Substitutions in a minibinder against thiamine diphosphokinase

The target is thiamine diphosphokinase from Eubacteriales.

Target sequence: MNIVVLANGSWDPEWGKKVLETADYLICADGGANHALNSGYTPQQLIGDLDSVSSETLALCRKAGCFIEQFPREKDETDLELALLRAKEKALAEGERDIWLYGAAGKRIDHFMGNLALMLGYARQGIRIRLVDPEHEMWVLQGQEEFSTFKGQELSLLALSERAVVSTRGLYYPLERGVLRQDVPRGVSNVCLGESVGIEVHEGWVLVVALAGRV

Starting binder sequence: SSSFFSSELFSREELERFDRAEERFMRVRREVEREGRDASQLTAREWAIFAPFAAIQLEMFERAADN

Predicted complex (target, then binder):
Amino acid sequence: MNIVVLANGSWDPEWGKKVLETADYLICADGGANHALNSGYTPQQLIGDLDSVSSETLALCRKAGCFIEQFPREKDETDLELALLRAKEKALAEGERDIWLYGAAGKRIDHFMGNLALMLGYARQGIRIRLVDPEHEMWVLQGQEEFSTFKGQELSLLALSERAVVSTRGLYYPLERGVLRQDVPRGVSNVCLGESVGIEVHEGWVLVVALAGRV
Amino acid sequence: SSSFFSSELFSREELERFDRAEERFMRVRREVEREGRDASQLTAREWAIFAPFAAIQLEMFERAADN
């Protein structure tokens, strides 16, 4: 089951149609509902203060039977935080560990910094948030993972702990129990050799940043 | 700045690490914003500066909230 959270950040409607087609459970944070409705899709849940949601969008969501939770602007949590909490509840109920997050690469860098912190916090609870836009896919990795890539795809590994120790397969600059340090920004970029990459994290937490389709 | 955090809860080394990460982040953020770029347009090197600061913030805010 694909559990998708759509926020009010950057969104390409043509690219996004594929995303919405494959979403089995769609949760929109605030104005993210406008993104969905502009492509003709209604969410299962709409969450936030709803001040960015057009009256047309809201009416269509109500007509479609969307579960709408409205919270005041003065609340402690952001609309995205609340939407991710509902996505986590749905994921646990379905036995899923992945949440796909779109429209979260917003204009404000301080909001995006908050999103990275959320991804790490959920990863520590065993929930993988994959943040995706047309240019990037990123997620927090611990343990062992294999994933699909393409030859020449740029991929960066970034320590989210003071120290991380990783081994990799399928990268141009291989690591065998290589050490990544949080405060050393050099040497983190890599290139995929083929259609698959394997990464084992022996110690710490790692952010994977994979660039989409830029060759 | 690290002055937000209590020196009773955090070591000098932790506070200095926060300050260094914040300083790098602020410098690079100003460059990105001056060029009219947003978060979706960050380079790998800029990611290597931004992601560590996010992780440090999470760790320190969680410890502060627990006390």

All structures and effects on binding are computed predictions, not measurements.

The first mutant, R29E in binder helix 1, is predicted to be harmful. R29 lies against target I109, whereas the mutant cannot be placed reliably on the target. A shorter, acidic side chain may cover I109 less well and be repelled by the neighbouring target D110. The starting binder remains the parent sequence, which is replaced only when a mutant improves on it.

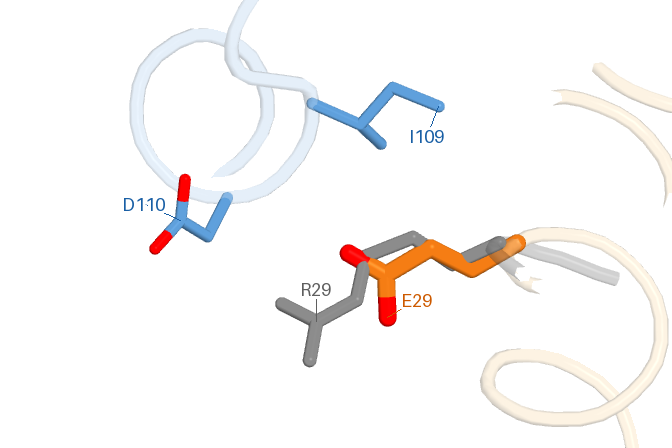
R29E near target I109 and D110, with the old side chain in gray, the new one in orange and target residues in blue. Here and below, any dashes link polar atoms that lie close in one sampled model; the text goes by what most predictions agree on, which may be fewer bonds.

L58V, in helix 2, is predicted to be harmless but brings no gain and is not kept. Valine touches target A117 and L120 just as leucine does, so either aliphatic side chain appears to serve. Elsewhere, binder F50 gains target F112 and binder W47 loses target L116.

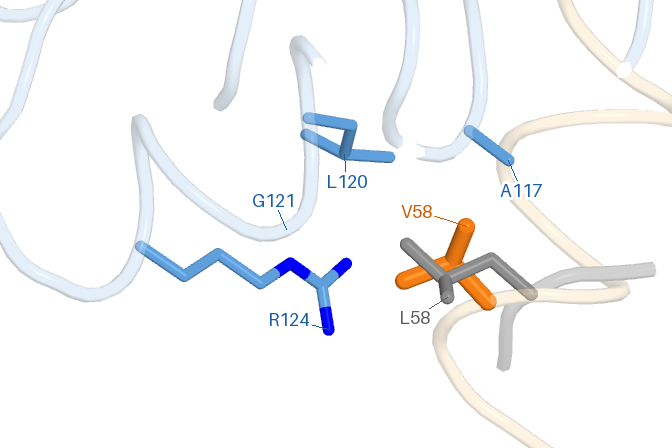
L58V beside target A117, L120, G121 and R124.

With A54W, predicted affinity decreases sharply. A54 in helix 2 nestles against target M113 and L116, and the mutant has no dependable bound model. The likely reason is that a space suited to a methyl group cannot hold an indole ring.

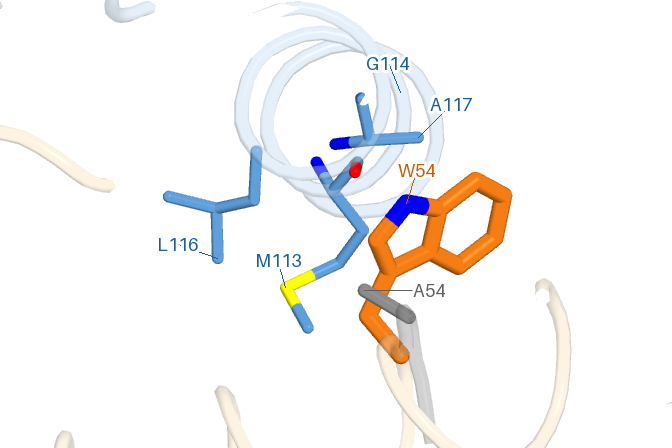
A54W among target M113, L116 and A117.

R29K decreases predicted affinity. Lysine keeps the positive charge of the arginine that rests on target I109, yet no convincing complex forms in the model. This suggests that arginine's reach or its flat guanidinium group matters as well as its charge.

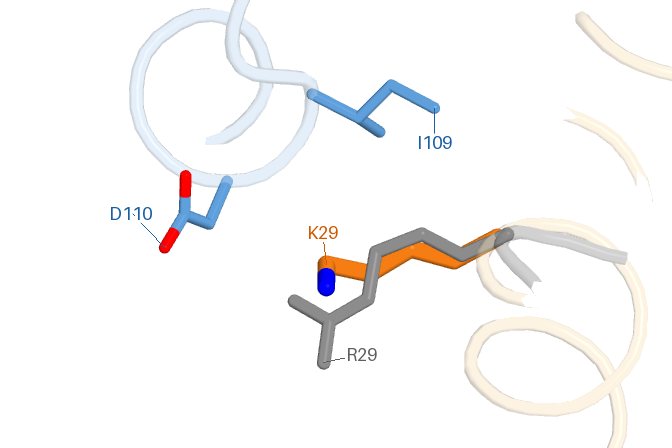
R29K with target I109 and D110.

A39R, in the loop between the binder's helices, is predicted to be very harmful. Alanine sits against the ring of target F112, while the mutant's placement is uncertain. A long, charged side chain probably cannot fit where the loop approaches this nonpolar surface.

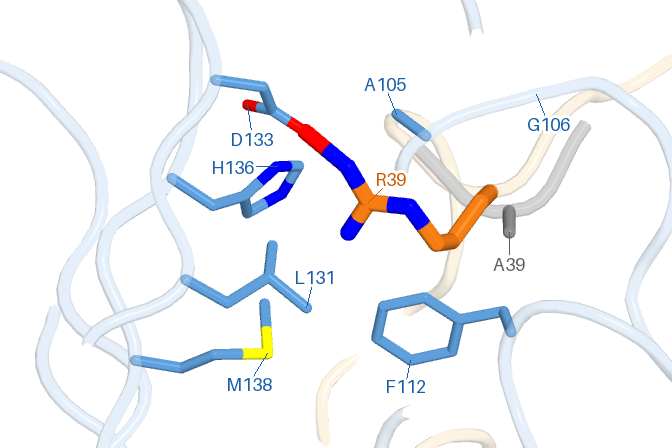
A39R surrounded by target A105, G106, F112, D133 and H136.

For A44P+F50L, predicted affinity increases greatly, and this mutant becomes the parent sequence. Both positions are in helix 2. Proline brushes target S156, V188 and S189, as alanine does, and also grazes E154. Leucine keeps phenylalanine's contacts with target I109 and M113, while binder F25 loses I109. These small shifts do not explain the gain. Proline may steady the start of the helix, or leucine may fit better, but neither substitution is tested alone.

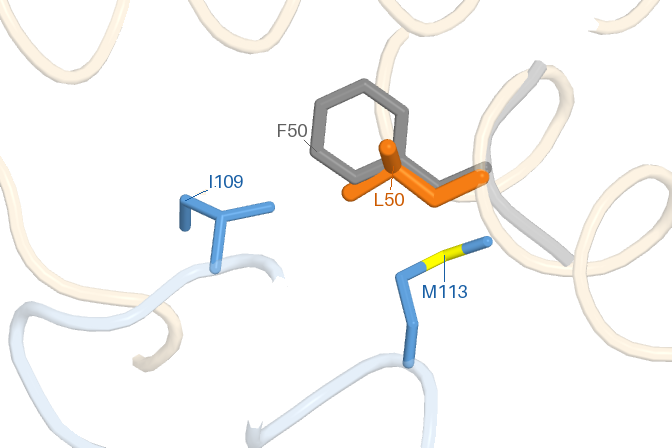
F50L against target I109 and M113.

P52D is predicted to be strongly harmful. P52 in helix 2 rests on target Q182, and with aspartate no trustworthy binding mode emerges. Trading a compact ring for a carboxylate may cost both packing and the energy of removing water from a charge.

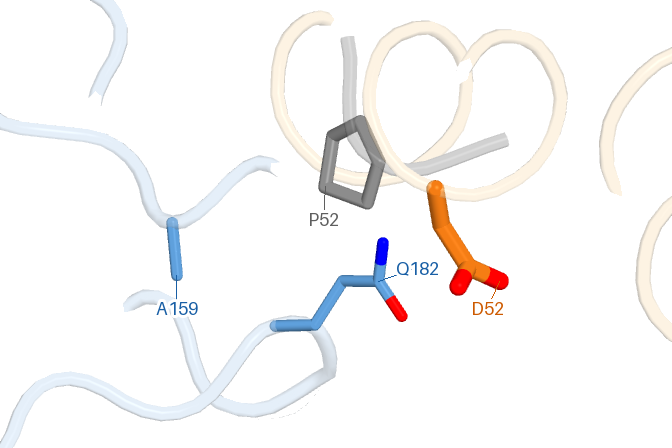
P52D near target A159 and Q182.

Predicted affinity decreases steeply with R45V+P52H. In helix 2, R45 skims target P185 and V188, whereas valine finds no lasting partner. H52 hydrogen-bonds to target Q182 and lies against it and D183, and binder F25 regains target I109. However, binder A54 loses target L116 and binder L58 loses target A117, so the helix may be seated less well. Either substitution could be responsible.

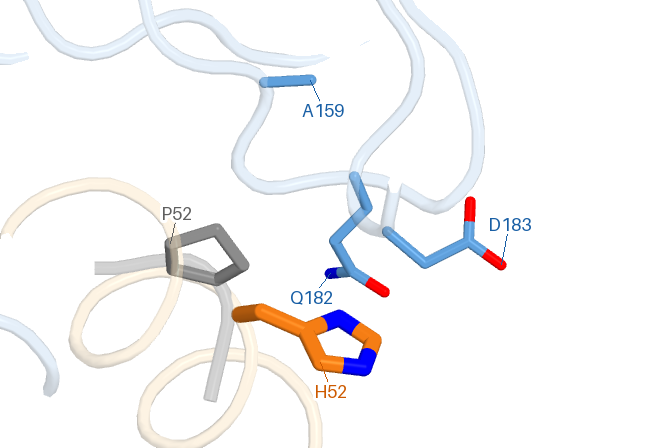
P52H alongside target A159, Q182 and D183.

The P44Q mutant is predicted to be harmful. Where proline makes only glancing contacts, glutamine hydrogen-bonds to target S156 and the V209 backbone and touches target L211. The added contacts do not account for the loss, which hints that proline's value lies in restraining the binder's backbone.

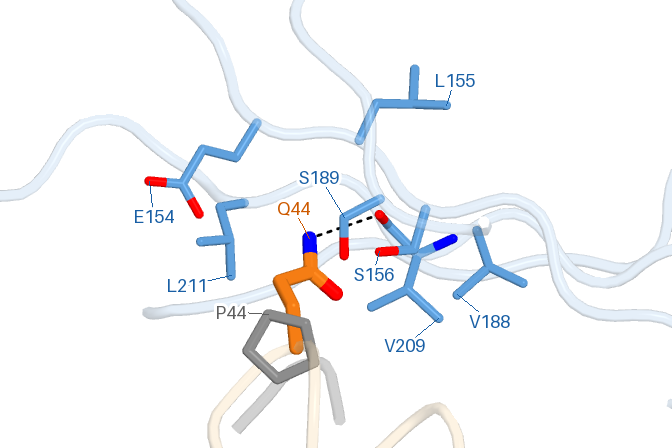
P44Q facing target E154, S156, V209 and L211.

R29F+A55R brings a large decrease in predicted affinity. In the parent sequence, R29 meets target I109 and A55 in helix 2 meets target L160, but the mutant's contacts cannot be assigned with confidence. Arginine may be too bulky at position 55, although replacing R29 is unfavorable in other mutants and the two effects cannot be separated.

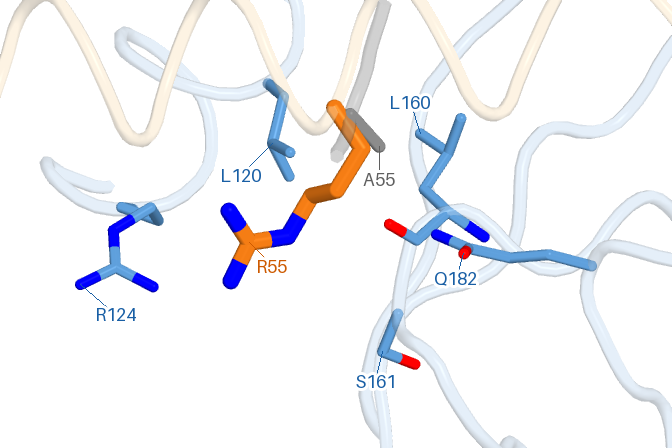
A55R near target L120, R124, L160 and Q182.

W47D is predicted to be very harmful. This helix 2 tryptophan covers target F112 and M138, and the aspartate mutant finds no well-defined position on the target. A carboxylate is presumably a poor match for this hydrophobic patch.

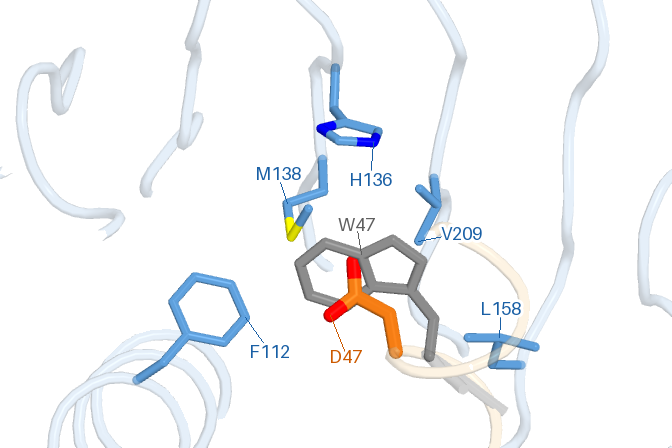
W47D laid onto the pose of the parent sequence, with target F112, M138, L158 and V209.

With D38G+A48E, predicted affinity decreases greatly. Binder loop residue D38 hydrogen-bonds to target S10 and lies against G106 and K107, whereas glycine loses the bond and only grazes the target. In helix 2, E48 presses on target L158, P185 and V188, in a region alanine touches lightly, and binder F25 regains target I109. A loosened loop, a charge against nonpolar residues, or both could explain the result.

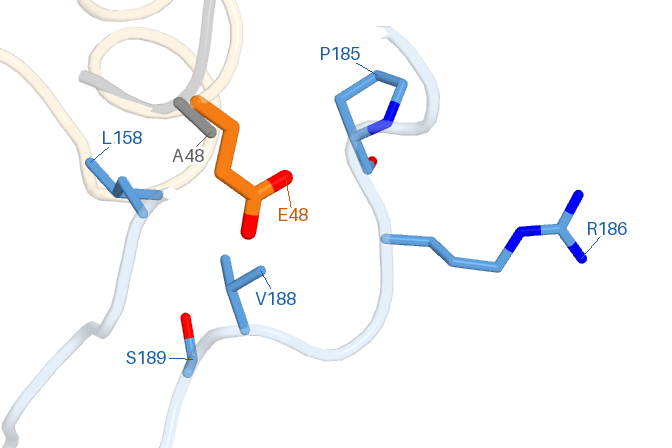
A48E beside target L158, P185 and V188.

R37H+D38E, both in the binder loop, is predicted to be strongly harmful. Histidine gives up arginine's slight contact with target K107. Glutamate keeps K107 but loses target G106 and the hydrogen bond to target S10. Aspartate's shorter reach may suit this spot, though D38 is never changed alone.

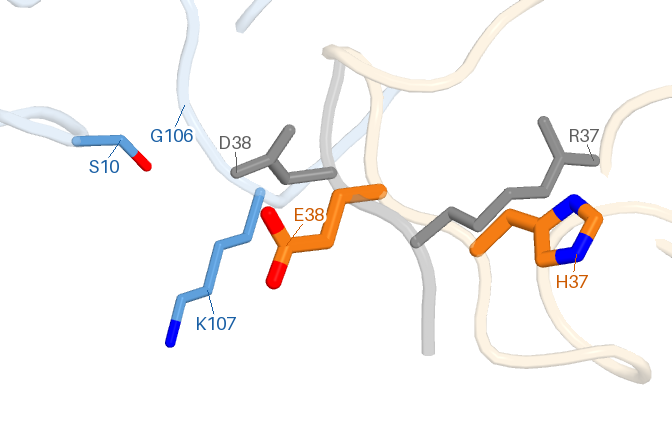
R37H+D38E with target S10, G106 and K107.

Q57V, in helix 2, is predicted to be helpful and joins A44P+F50L in the parent sequence. Glutamine hardly reaches target M113, while valine packs against it, plausibly because a nonpolar side chain suits methionine better. Binder F25 also regains target I109, binder A54 adds target A117, and binder R29 forms a salt bridge with target D110.

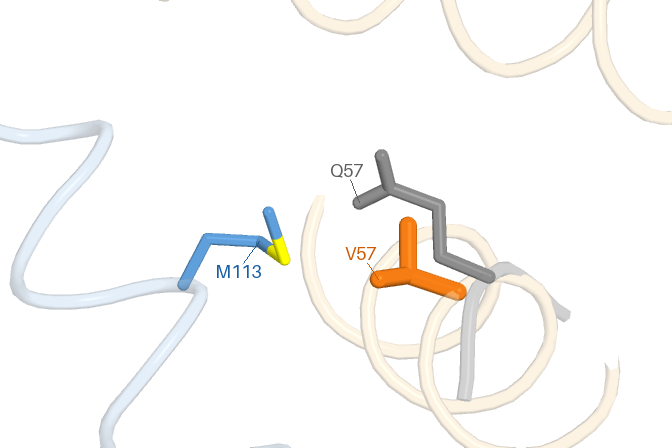
Q57V next to target M113.

Predicted affinity decreases sharply for E33R in helix 1. E33 lies close to the like charge of target D110, but arginine makes no stable target contact in its place. The salt bridge from binder R29 to D110 disappears, as does the contact of binder L42 with target F112. One possibility is that E33 positions R29, a helical turn away, whereas a second arginine repels it.

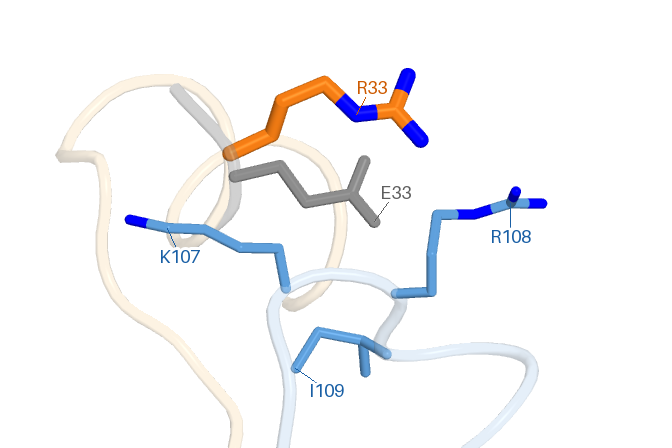
E33R near target K107, R108 and I109.

R29N is predicted to be very harmful. Asparagine only brushes target I109 and lacks arginine's salt bridge to target D110. Binder G36 loses its backbone hydrogen bond to target K107, and binder L42 and A51 lose target F112 and L158, respectively. A short, neutral side chain seems unable to replace this anchor.

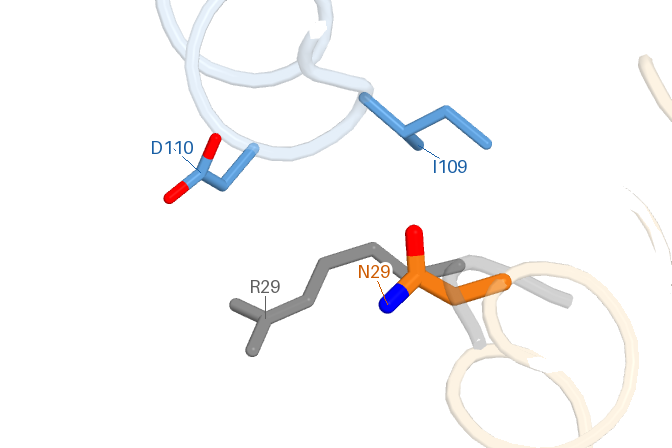
R29N beside target I109 and D110.

V57E decreases predicted affinity. Glutamate does not hold valine's contact with target M113, consistent with a preference for a nonpolar partner there. Binder A39 gains a backbone hydrogen bond with target K107, but binder G36 loses its own. The bond from binder D38 to target S10 also goes, along with the contact between binder F25 and target D110.

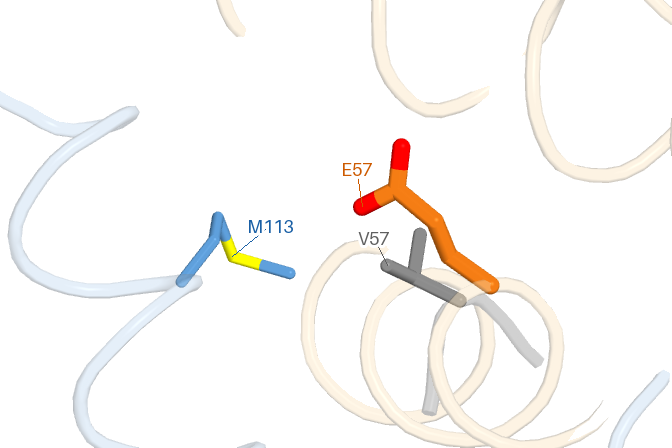
V57E with target M113.

W47I increases predicted affinity and is carried forward. Isoleucine retains target M138 and V209, gives up F112 and L116, and adds L158. Binder P44 now meets target L211, binder A48 replaces A51 against target L158, and the backbone hydrogen bond to target H136 passes from binder S40 to L42. Unlike aspartate, isoleucine keeps the site hydrophobic, and its smaller size relative to tryptophan may let helix 2 settle onto the target's strands.

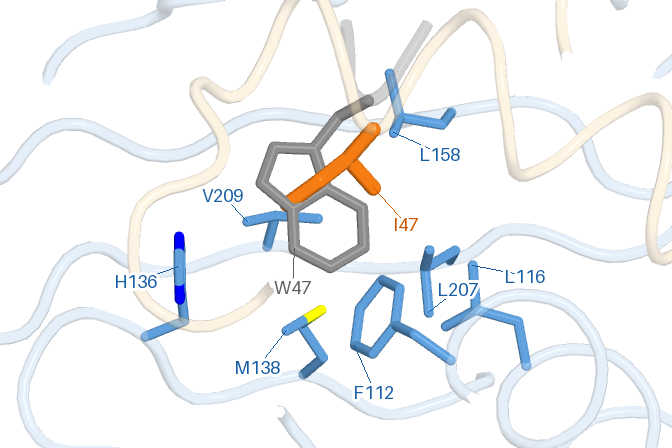
W47I among target F112, L116, M138, L158 and V209.

The best design overall is A44P+W47I+F50L+Q57V, with a confidently modelled interface and much higher predicted affinity than the starting binder.

Final binder sequence: SSSFFSSELFSREELERFDRAEERFMRVRREVEREGRDASQLTPREIAILAPFAAIVLEMFERAADN

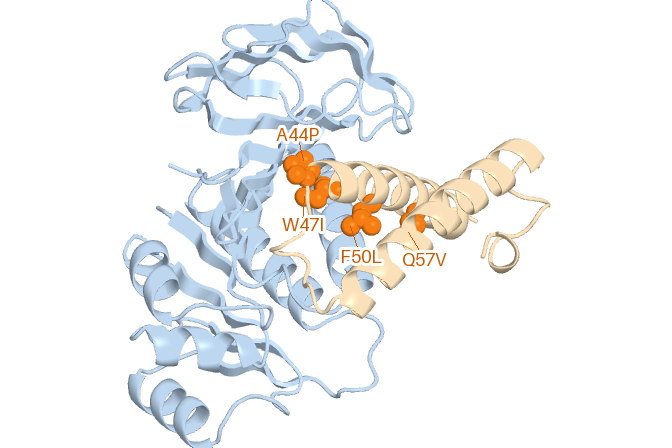
The final complex, with the target in pale blue, the binder in pale orange and the side chains changed from the start as orange spheres.

The predictions favor a binder whose helix 2 presents compact nonpolar side chains. I47 meets target M138, L158 and V209, while L50, F53, A54 and V57 cover the target helix from I109 to A117. Position 58 accepts leucine or valine against target L120. Proline is preferred to the alternatives tried at 44 and 52, although the gain from P44 is seen only together with L50. Positions 39 and 54, and possibly 55, are best kept small.

Around this core, the models favor arginine at 29 for target I109 and D110, glutamate at 33, and probably aspartate at 38 for target S10. Binder E62 pairs with target R124 but is untested. The substitutions to avoid are those that replace R29, add bulk at the close-fitting alanines, reverse the charge at 33, or put an acid at 47, 52 or 57. An extra hydrogen bond alone is no assurance of higher predicted affinity.